Sequence variants of a nanobody against antibiotic biosynthesis monooxygenase

The target was antibiotic biosynthesis monooxygenase, represented by this sequence: MSSLKTTTAALATTLALGAGAILNGTEVHAAEPVETAAKVGLWVVLDAKSGKEEEVAKFLLGGRSVVEAEPGTTTWYAVRLSKTQFAIFDTFPNEAGRTAHLEGKVAAALMAKAPDMLQRPPSIEKIDVLAVKLSPSK

The starting nanobody, numbered sequentially rather than by an antibody scheme, was: QLQLVESGGGLVQAGGSMRLSCAASGSVNILEDGWHRQAPGKQRELVAAISFGVTFYDDSVKGRFTISRDNTKNTVYLQMNSLKVEDTAVYYCARRKLGISNREYWGQGTQVTVSS

A model of the two together, with the target as the first chain:
């Protein structure tokens, strides 16, 4: 039996683990830089009507499953800023992804419900994404 | 350059009707068209808006006022029915364009006076 240290080294060599411990290629950045996958975004603010705050929260919770079907949407965050104010921060690799999202099912569902649950139309801003950090997936 | 021109204001008796028009010189990347009003000594307030084909109304005008848009004429309307003295104000149309630096554009305003 070879030395345990030698065997361990050899097994480390066969560590095409698929784990992120070994890059998929020397300095090719086996995955695209996160900045490349999330270059533009939207900042959306929702002002809930009095008594509709939890309805807005519930709507946003349900939106995640719908946005999962959007290949052009890189990240999507729905957040609560206060009792009555909420926001959506989402990112896209390019303008085509951003446009597809604005024309997509989540955006359409929001606009359909907005008069019943919001004080005013959603505030929507196009933004540039300057930096991104995502933790490695398990 | 985007320009907004209101028309249709004037004097009307309480209970009467009036239609305001807002002609716009451009129509791309529209986030929102709206009508706002400012009574003497008060802050400007949103009256009605249309965004992505969906309409919004202030509670004080709901059921009496109707906002609409004619895309062919690039014109936004406010139909005002059952007018009340408290509807007396300068009415402004406004447009927000969707972009990196959203811009708000305003008309010069048109006076609406409701007499009892």

All structures and effects described here were computed, and none was measured in an experiment.

The first variant combined S101G and E104V in CDR3, and predicted binding was essentially unchanged. Neither original residue had a lasting contact with the target. Afterwards G101 only grazed target E125 and V104 remained unengaged, while S51 in CDR2 lost its packing against target P121. The starting nanobody remained the parent sequence, the best design so far and the basis for the next variant.

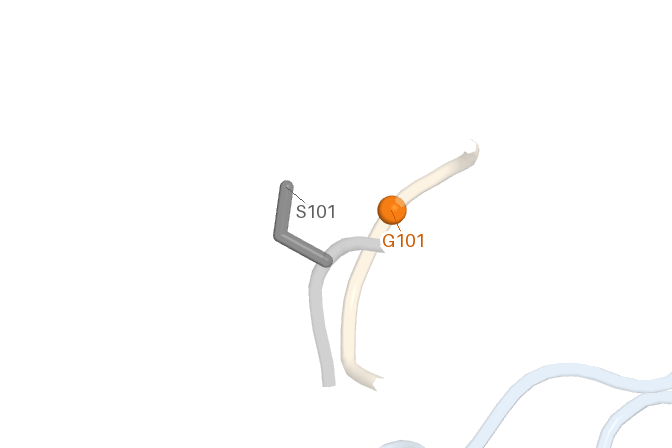
S101G is shown with the old side chain in gray and the new in orange; target residues, blue in close-ups, are here too distant to be drawn. The close-ups each come from a single predicted structure, whose polar contacts are dashed; the description keeps to bonds found in a majority of the models.

The single edit G99S, also in CDR3, was expected to hurt binding. The backbone of G99 had formed a hydrogen bond with the backbone of target K126, and with serine the nanobody could not be placed reliably on the target. Glycine adopts backbone angles that are difficult for other residues, so serine may have disturbed the geometry of that bond. The parent sequence was kept.

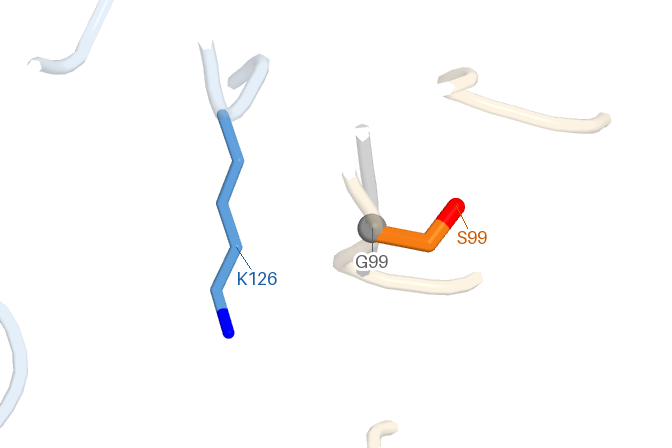
G99S is shown beside target K126.

Pairing V54A in CDR2 with L98I in CDR3 made predicted binding much weaker, and both edits were dropped. V54 had packed against target M111 and P115, and L98 against target I124 and K126. The variant gave no dependable model of the complex. Alanine offers less nonpolar surface than valine, and isoleucine branches closer to the backbone than leucine, so either edit could have loosened the fit.

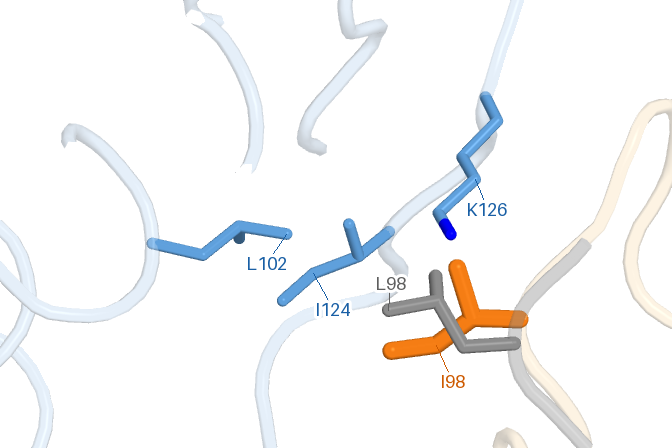
L98I is shown with target L102, I124 and K126.

A variant carrying E32W, F56W and N102L, one edit in each CDR, was strongly disfavored by the calculation and set aside. In the parent sequence, E32 rested on target P121, and F56 lay among target M111, A114, P115, R120 and P121. Binder N102 hydrogen-bonded to the backbone of target I124 and touched target E125. The new contacts could not be established, but the tryptophans may have crowded the surface around target P121, and a leucine side chain cannot form a hydrogen bond.

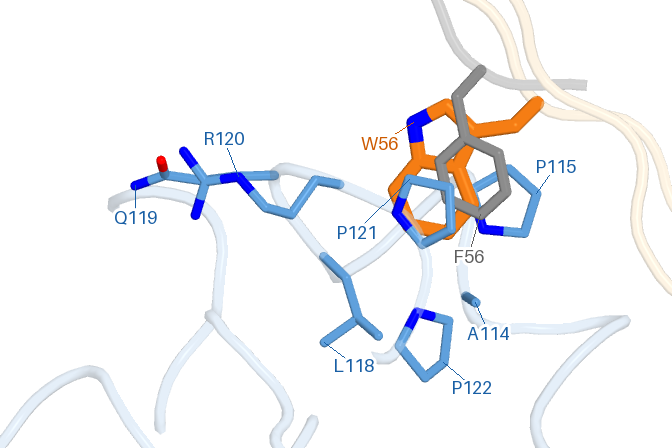
F56W is shown among target residues including A114, P115, R120 and P121.

With S51Q, G99S and E104V together, predicted binding was stronger. S51 in CDR2 had touched only target P121, whereas the longer Q51 also reached target M111 and hydrogen-bonded to the backbone of target P122. Glutamine suits such a site because its methylene groups can lie against nonpolar residues while its amide meets exposed backbone. S99 merely brushed target K126, without the glycine's hydrogen bond, and V104 made no persistent contact. Since G99S alone had been disfavored and E104V had appeared in a neutral variant, S51Q was the likeliest source of the gain, although it was not tested alone. This variant became the parent sequence.

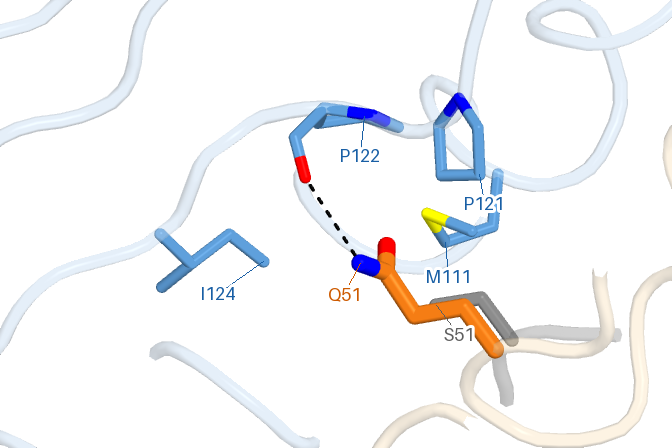
S51Q is shown with target M111, P121, P122 and I124.

The edits T55P, F56L and I100L were predicted to diminish binding greatly and were not retained. In CDR2, T55 had only skimmed target P115, but F56 had spanned a broad patch that now included target P122. I100 in CDR3 had leaned on target K126. No clear binding arrangement emerged for the variant. Leucine may have covered the patch less well than the aromatic ring, or proline may have distorted CDR2.

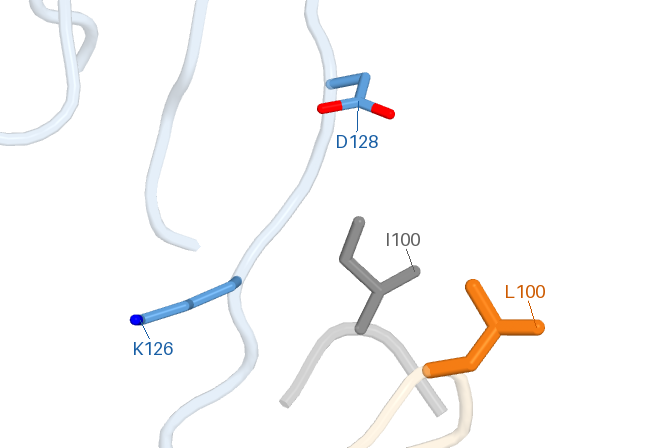
I100L is overlaid on the parent sequence's pose, near target K126 and D128.

R96I, a single edit near the start of CDR3, was expected to help binding and was carried forward. Neither arginine nor isoleucine held a contact with the target, and the only change seen elsewhere was that binder N102 stopped packing against target E125. The contacts therefore did not explain the gain. An indirect effect on the shape of the loop was one possibility.

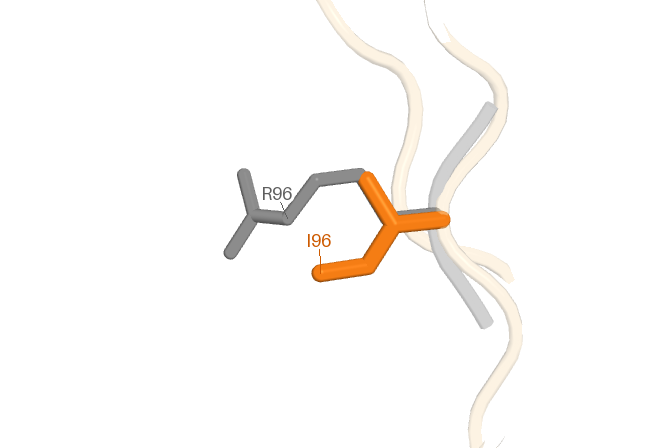
R96I is shown with no target residue near enough to draw.

The variant with L31W, Q51M and S99E was expected to be a far weaker binder, so the parent sequence stood. L31 in CDR1 had packed against target I124, Q51 had linked target M111, P121 and P122, and S99 had lightly touched target K126. The variant's position on the target was uncertain. Methionine has roughly the reach of glutamine but lacks its hydrogen-bonding amide, and tryptophan may have been too large for the leucine's place.

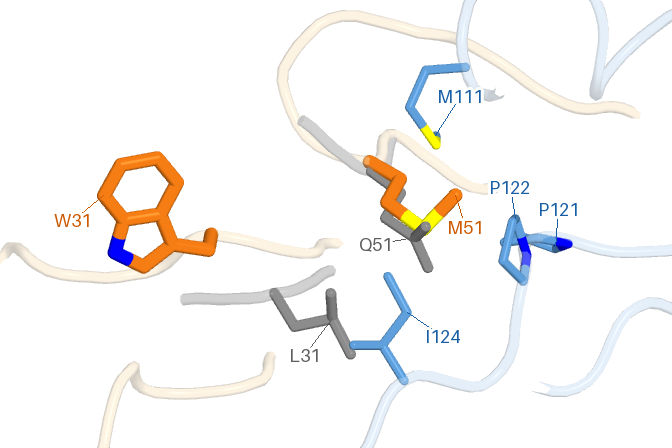
Q51M and L31W are overlaid on the parent sequence's pose, with target M111, P121, P122 and I124.

F56Y on its own was strongly disfavored by the calculation and was discarded. The phenylalanine ring had sat between target helix residues M111, A114 and P115 and target loop residues R120, P121 and P122. Adding a hydroxyl group was enough to leave the complex without a reliable model. The hydroxyl probably lacked either room or a hydrogen-bond partner in this largely nonpolar site.

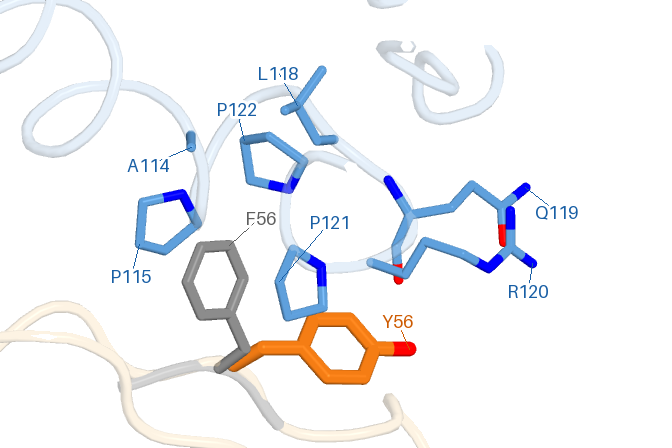
F56Y is overlaid on the parent sequence's pose, among target residues including A114, P115, R120, P121 and P122.

Predicted binding was much weaker when the reversions Q51S and S99G were combined with N102P, and the variant was rejected. Its contacts could not be assigned, but it lacked the side chains through which Q51 and N102 had hydrogen-bonded to the target backbone at P122 and I124. Proline may also have constrained CDR3. Restoring glycine at position 99, where serine had scarcely met target K126, did not compensate.

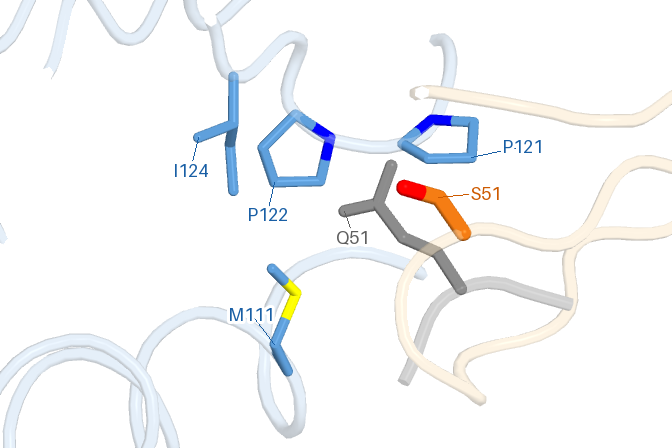
Q51S is shown with target M111, P121, P122 and I124.

The CDR3 edits I100L and N102Y left predicted binding about the same. I100 had packed against target K126 and I127, and leucine kept only the contact with I127. Y102 gave up the hydrogen bond to target I124 and instead lay against target S123 and E125. Elsewhere, binder L46 and A49 gained contacts with target R120 and P121, respectively. The new packing appeared to balance the losses, and the parent sequence was not replaced.

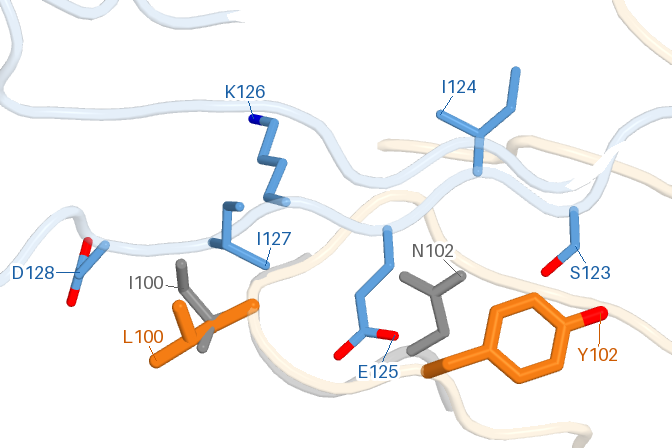
I100L and N102Y are shown along target residues S123 to D128.

E32Y with I100P was expected to hurt binding severely, and neither edit was adopted. Y32 rested on target P121 as glutamate had, but P100 lost target I127 and barely reached target K126. Binder F56 also lost its contact with target P122, although L46 gained one with target R120 and N102 one with target E125. Proline plausibly reduced the packing and altered the course of CDR3, but a cost from the tyrosine could not be excluded.

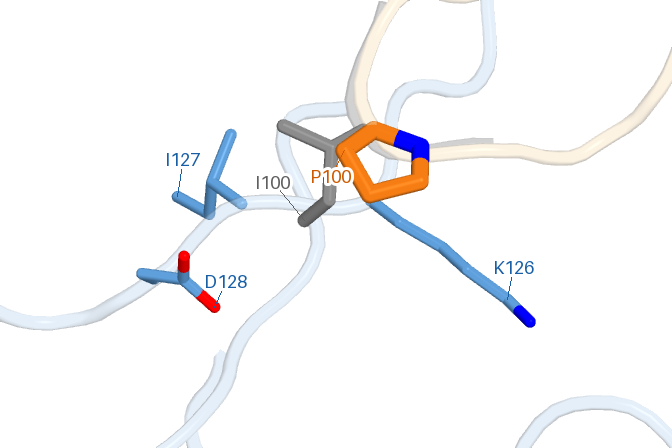
I100P is shown with target K126, I127 and D128.

The calculation heavily disfavored the combination of F52L, F56R and I100W, leaving the parent sequence in place. F52 in CDR2 had bridged target M111 and I124, F56 had occupied the site between helix and loop, and I100 had lain against target K126 and I127. No trustworthy arrangement was found for their replacements. Removing both aromatic rings from this part of CDR2 and putting a charge near target R120 could account for the loss, as might the added bulk in CDR3.

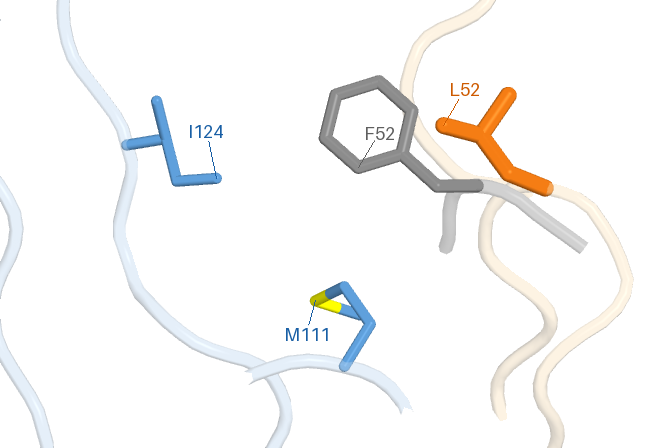
F52L is overlaid on the parent sequence's pose, beside target M111 and I124.

A variant with F56L and I100Y was predicted to diminish binding sharply and was not kept. It replaced the ring lying between target P115 and P121 and the side chain resting on target K126 and I127, and it had no well-defined placement. The edits were not separated, but every variant that replaced F56 had fared much worse, which suggested a specific need for phenylalanine.

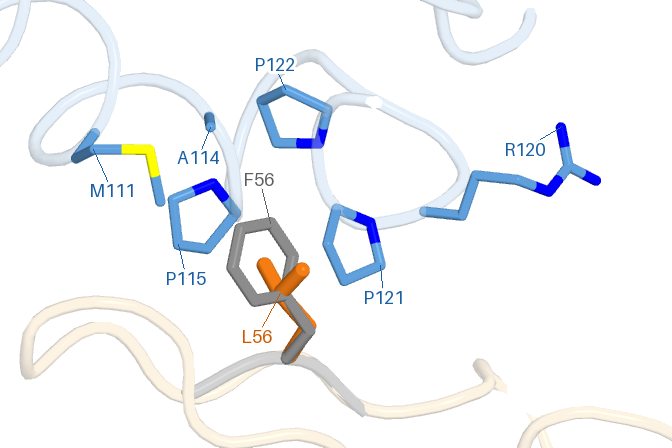
F56L is overlaid on the parent sequence's pose, with target M111, A114, P115, R120, P121 and P122.

Combining Q51S with I100P gave a nanobody expected to be a much weaker binder, and the parent sequence again stood. The new contacts were unresolved. In earlier models, however, S51 had lacked glutamine's contacts with target M111 and P122, and P100 had failed to reach target I127. The variant may thus have lost support from CDR2 and CDR3 at once.

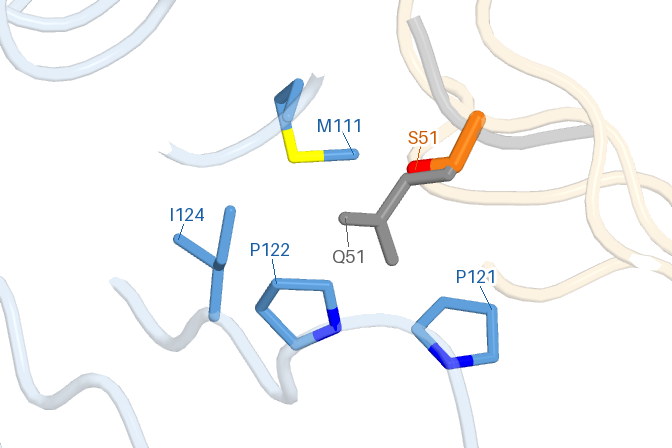
Q51S is shown near target M111, P121, P122 and I124.

S101G and R103T, both in CDR3, were together predicted to boost binding and entered the parent sequence. Neither original residue had engaged the target consistently. G101 only brushed target K126, and T103 made no lasting contact, so direct interactions offered little explanation. Greater loop flexibility or the removal of a positive charge may have contributed. S101G had earlier brought no gain alongside E104V, but in a different background, so neither edit could be given sole credit.

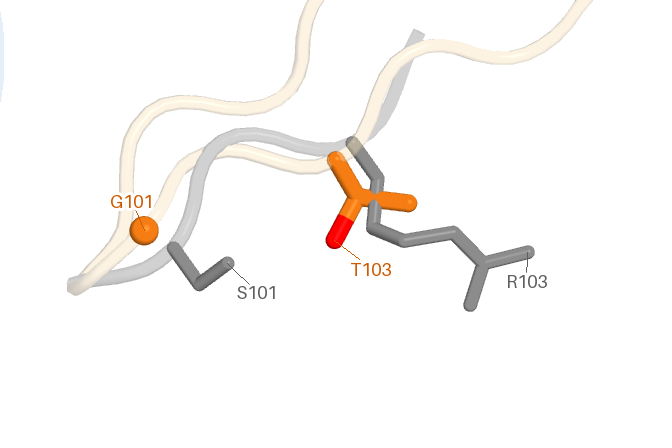
S101G and R103T are shown with no target residue close enough to draw.

With E32W and Q51F, predicted binding was far weaker, and the edits were dropped. E32 and Q51 had both packed against target P121, with Q51 also contacting target M111 and the backbone of target P122. The variant could not be positioned with any certainty. Two large aromatic side chains may have competed for the same space, and phenylalanine could not supply glutamine's hydrogen bond.

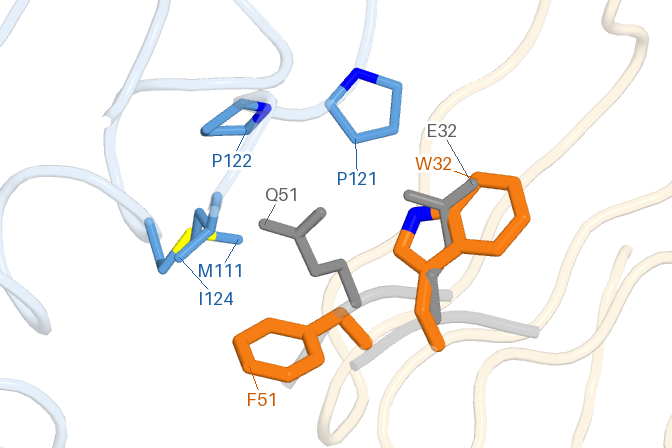
Q51F and E32W are overlaid on the parent sequence's pose, with target M111, P121, P122 and I124.

The best design overall carried S51Q, R96I, G99S, S101G, R103T and E104V. Its interface was modelled with confidence, and its predicted binding was much stronger than that of the starting nanobody. Its sequence was: QLQLVESGGGLVQAGGSMRLSCAASGSVNILEDGWHRQAPGKQRELVAAIQFGVTFYDDSVKGRFTISRDNTKNTVYLQMNSLKVEDTAVYYCARIKLSIGNTVYWGQGTQVTVSS

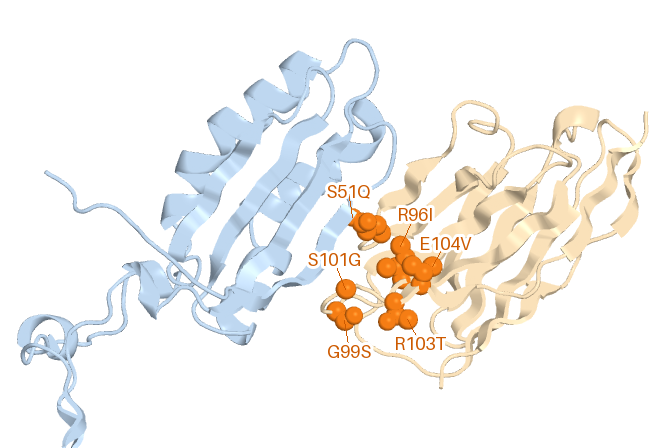
The whole final complex is shown with the target in pale blue, the nanobody in pale orange and the side chains that differ from the start as orange spheres.

Against this target, the predictions favored closely fitted nonpolar side chains supported by hydrogen bonds to the target backbone. In CDR2, this meant phenylalanine at position 56 between the target's helix and its proline-rich loop, with F52 and V54 against target M111 and glutamine at position 51 reaching the backbone of target P122. L31 and E32 in CDR1 met target I124 and P121. In CDR3, the aliphatic L98 and I100 covered the target strand from I124 to I127, and N102 hydrogen-bonded to its backbone, although leucine at 100 and tyrosine at 102 were tolerated together.

The calculations also favored variants with uncharged residues in place of the arginines at binder positions 96 and 103, outside the contact surface. They argued most clearly against replacing F56, even with tyrosine. On the less direct evidence of combined edits, they also disfavored proline at binder positions 55, 100 and 102, large aromatic residues at 31 and 32, and the loss of glutamine at 51.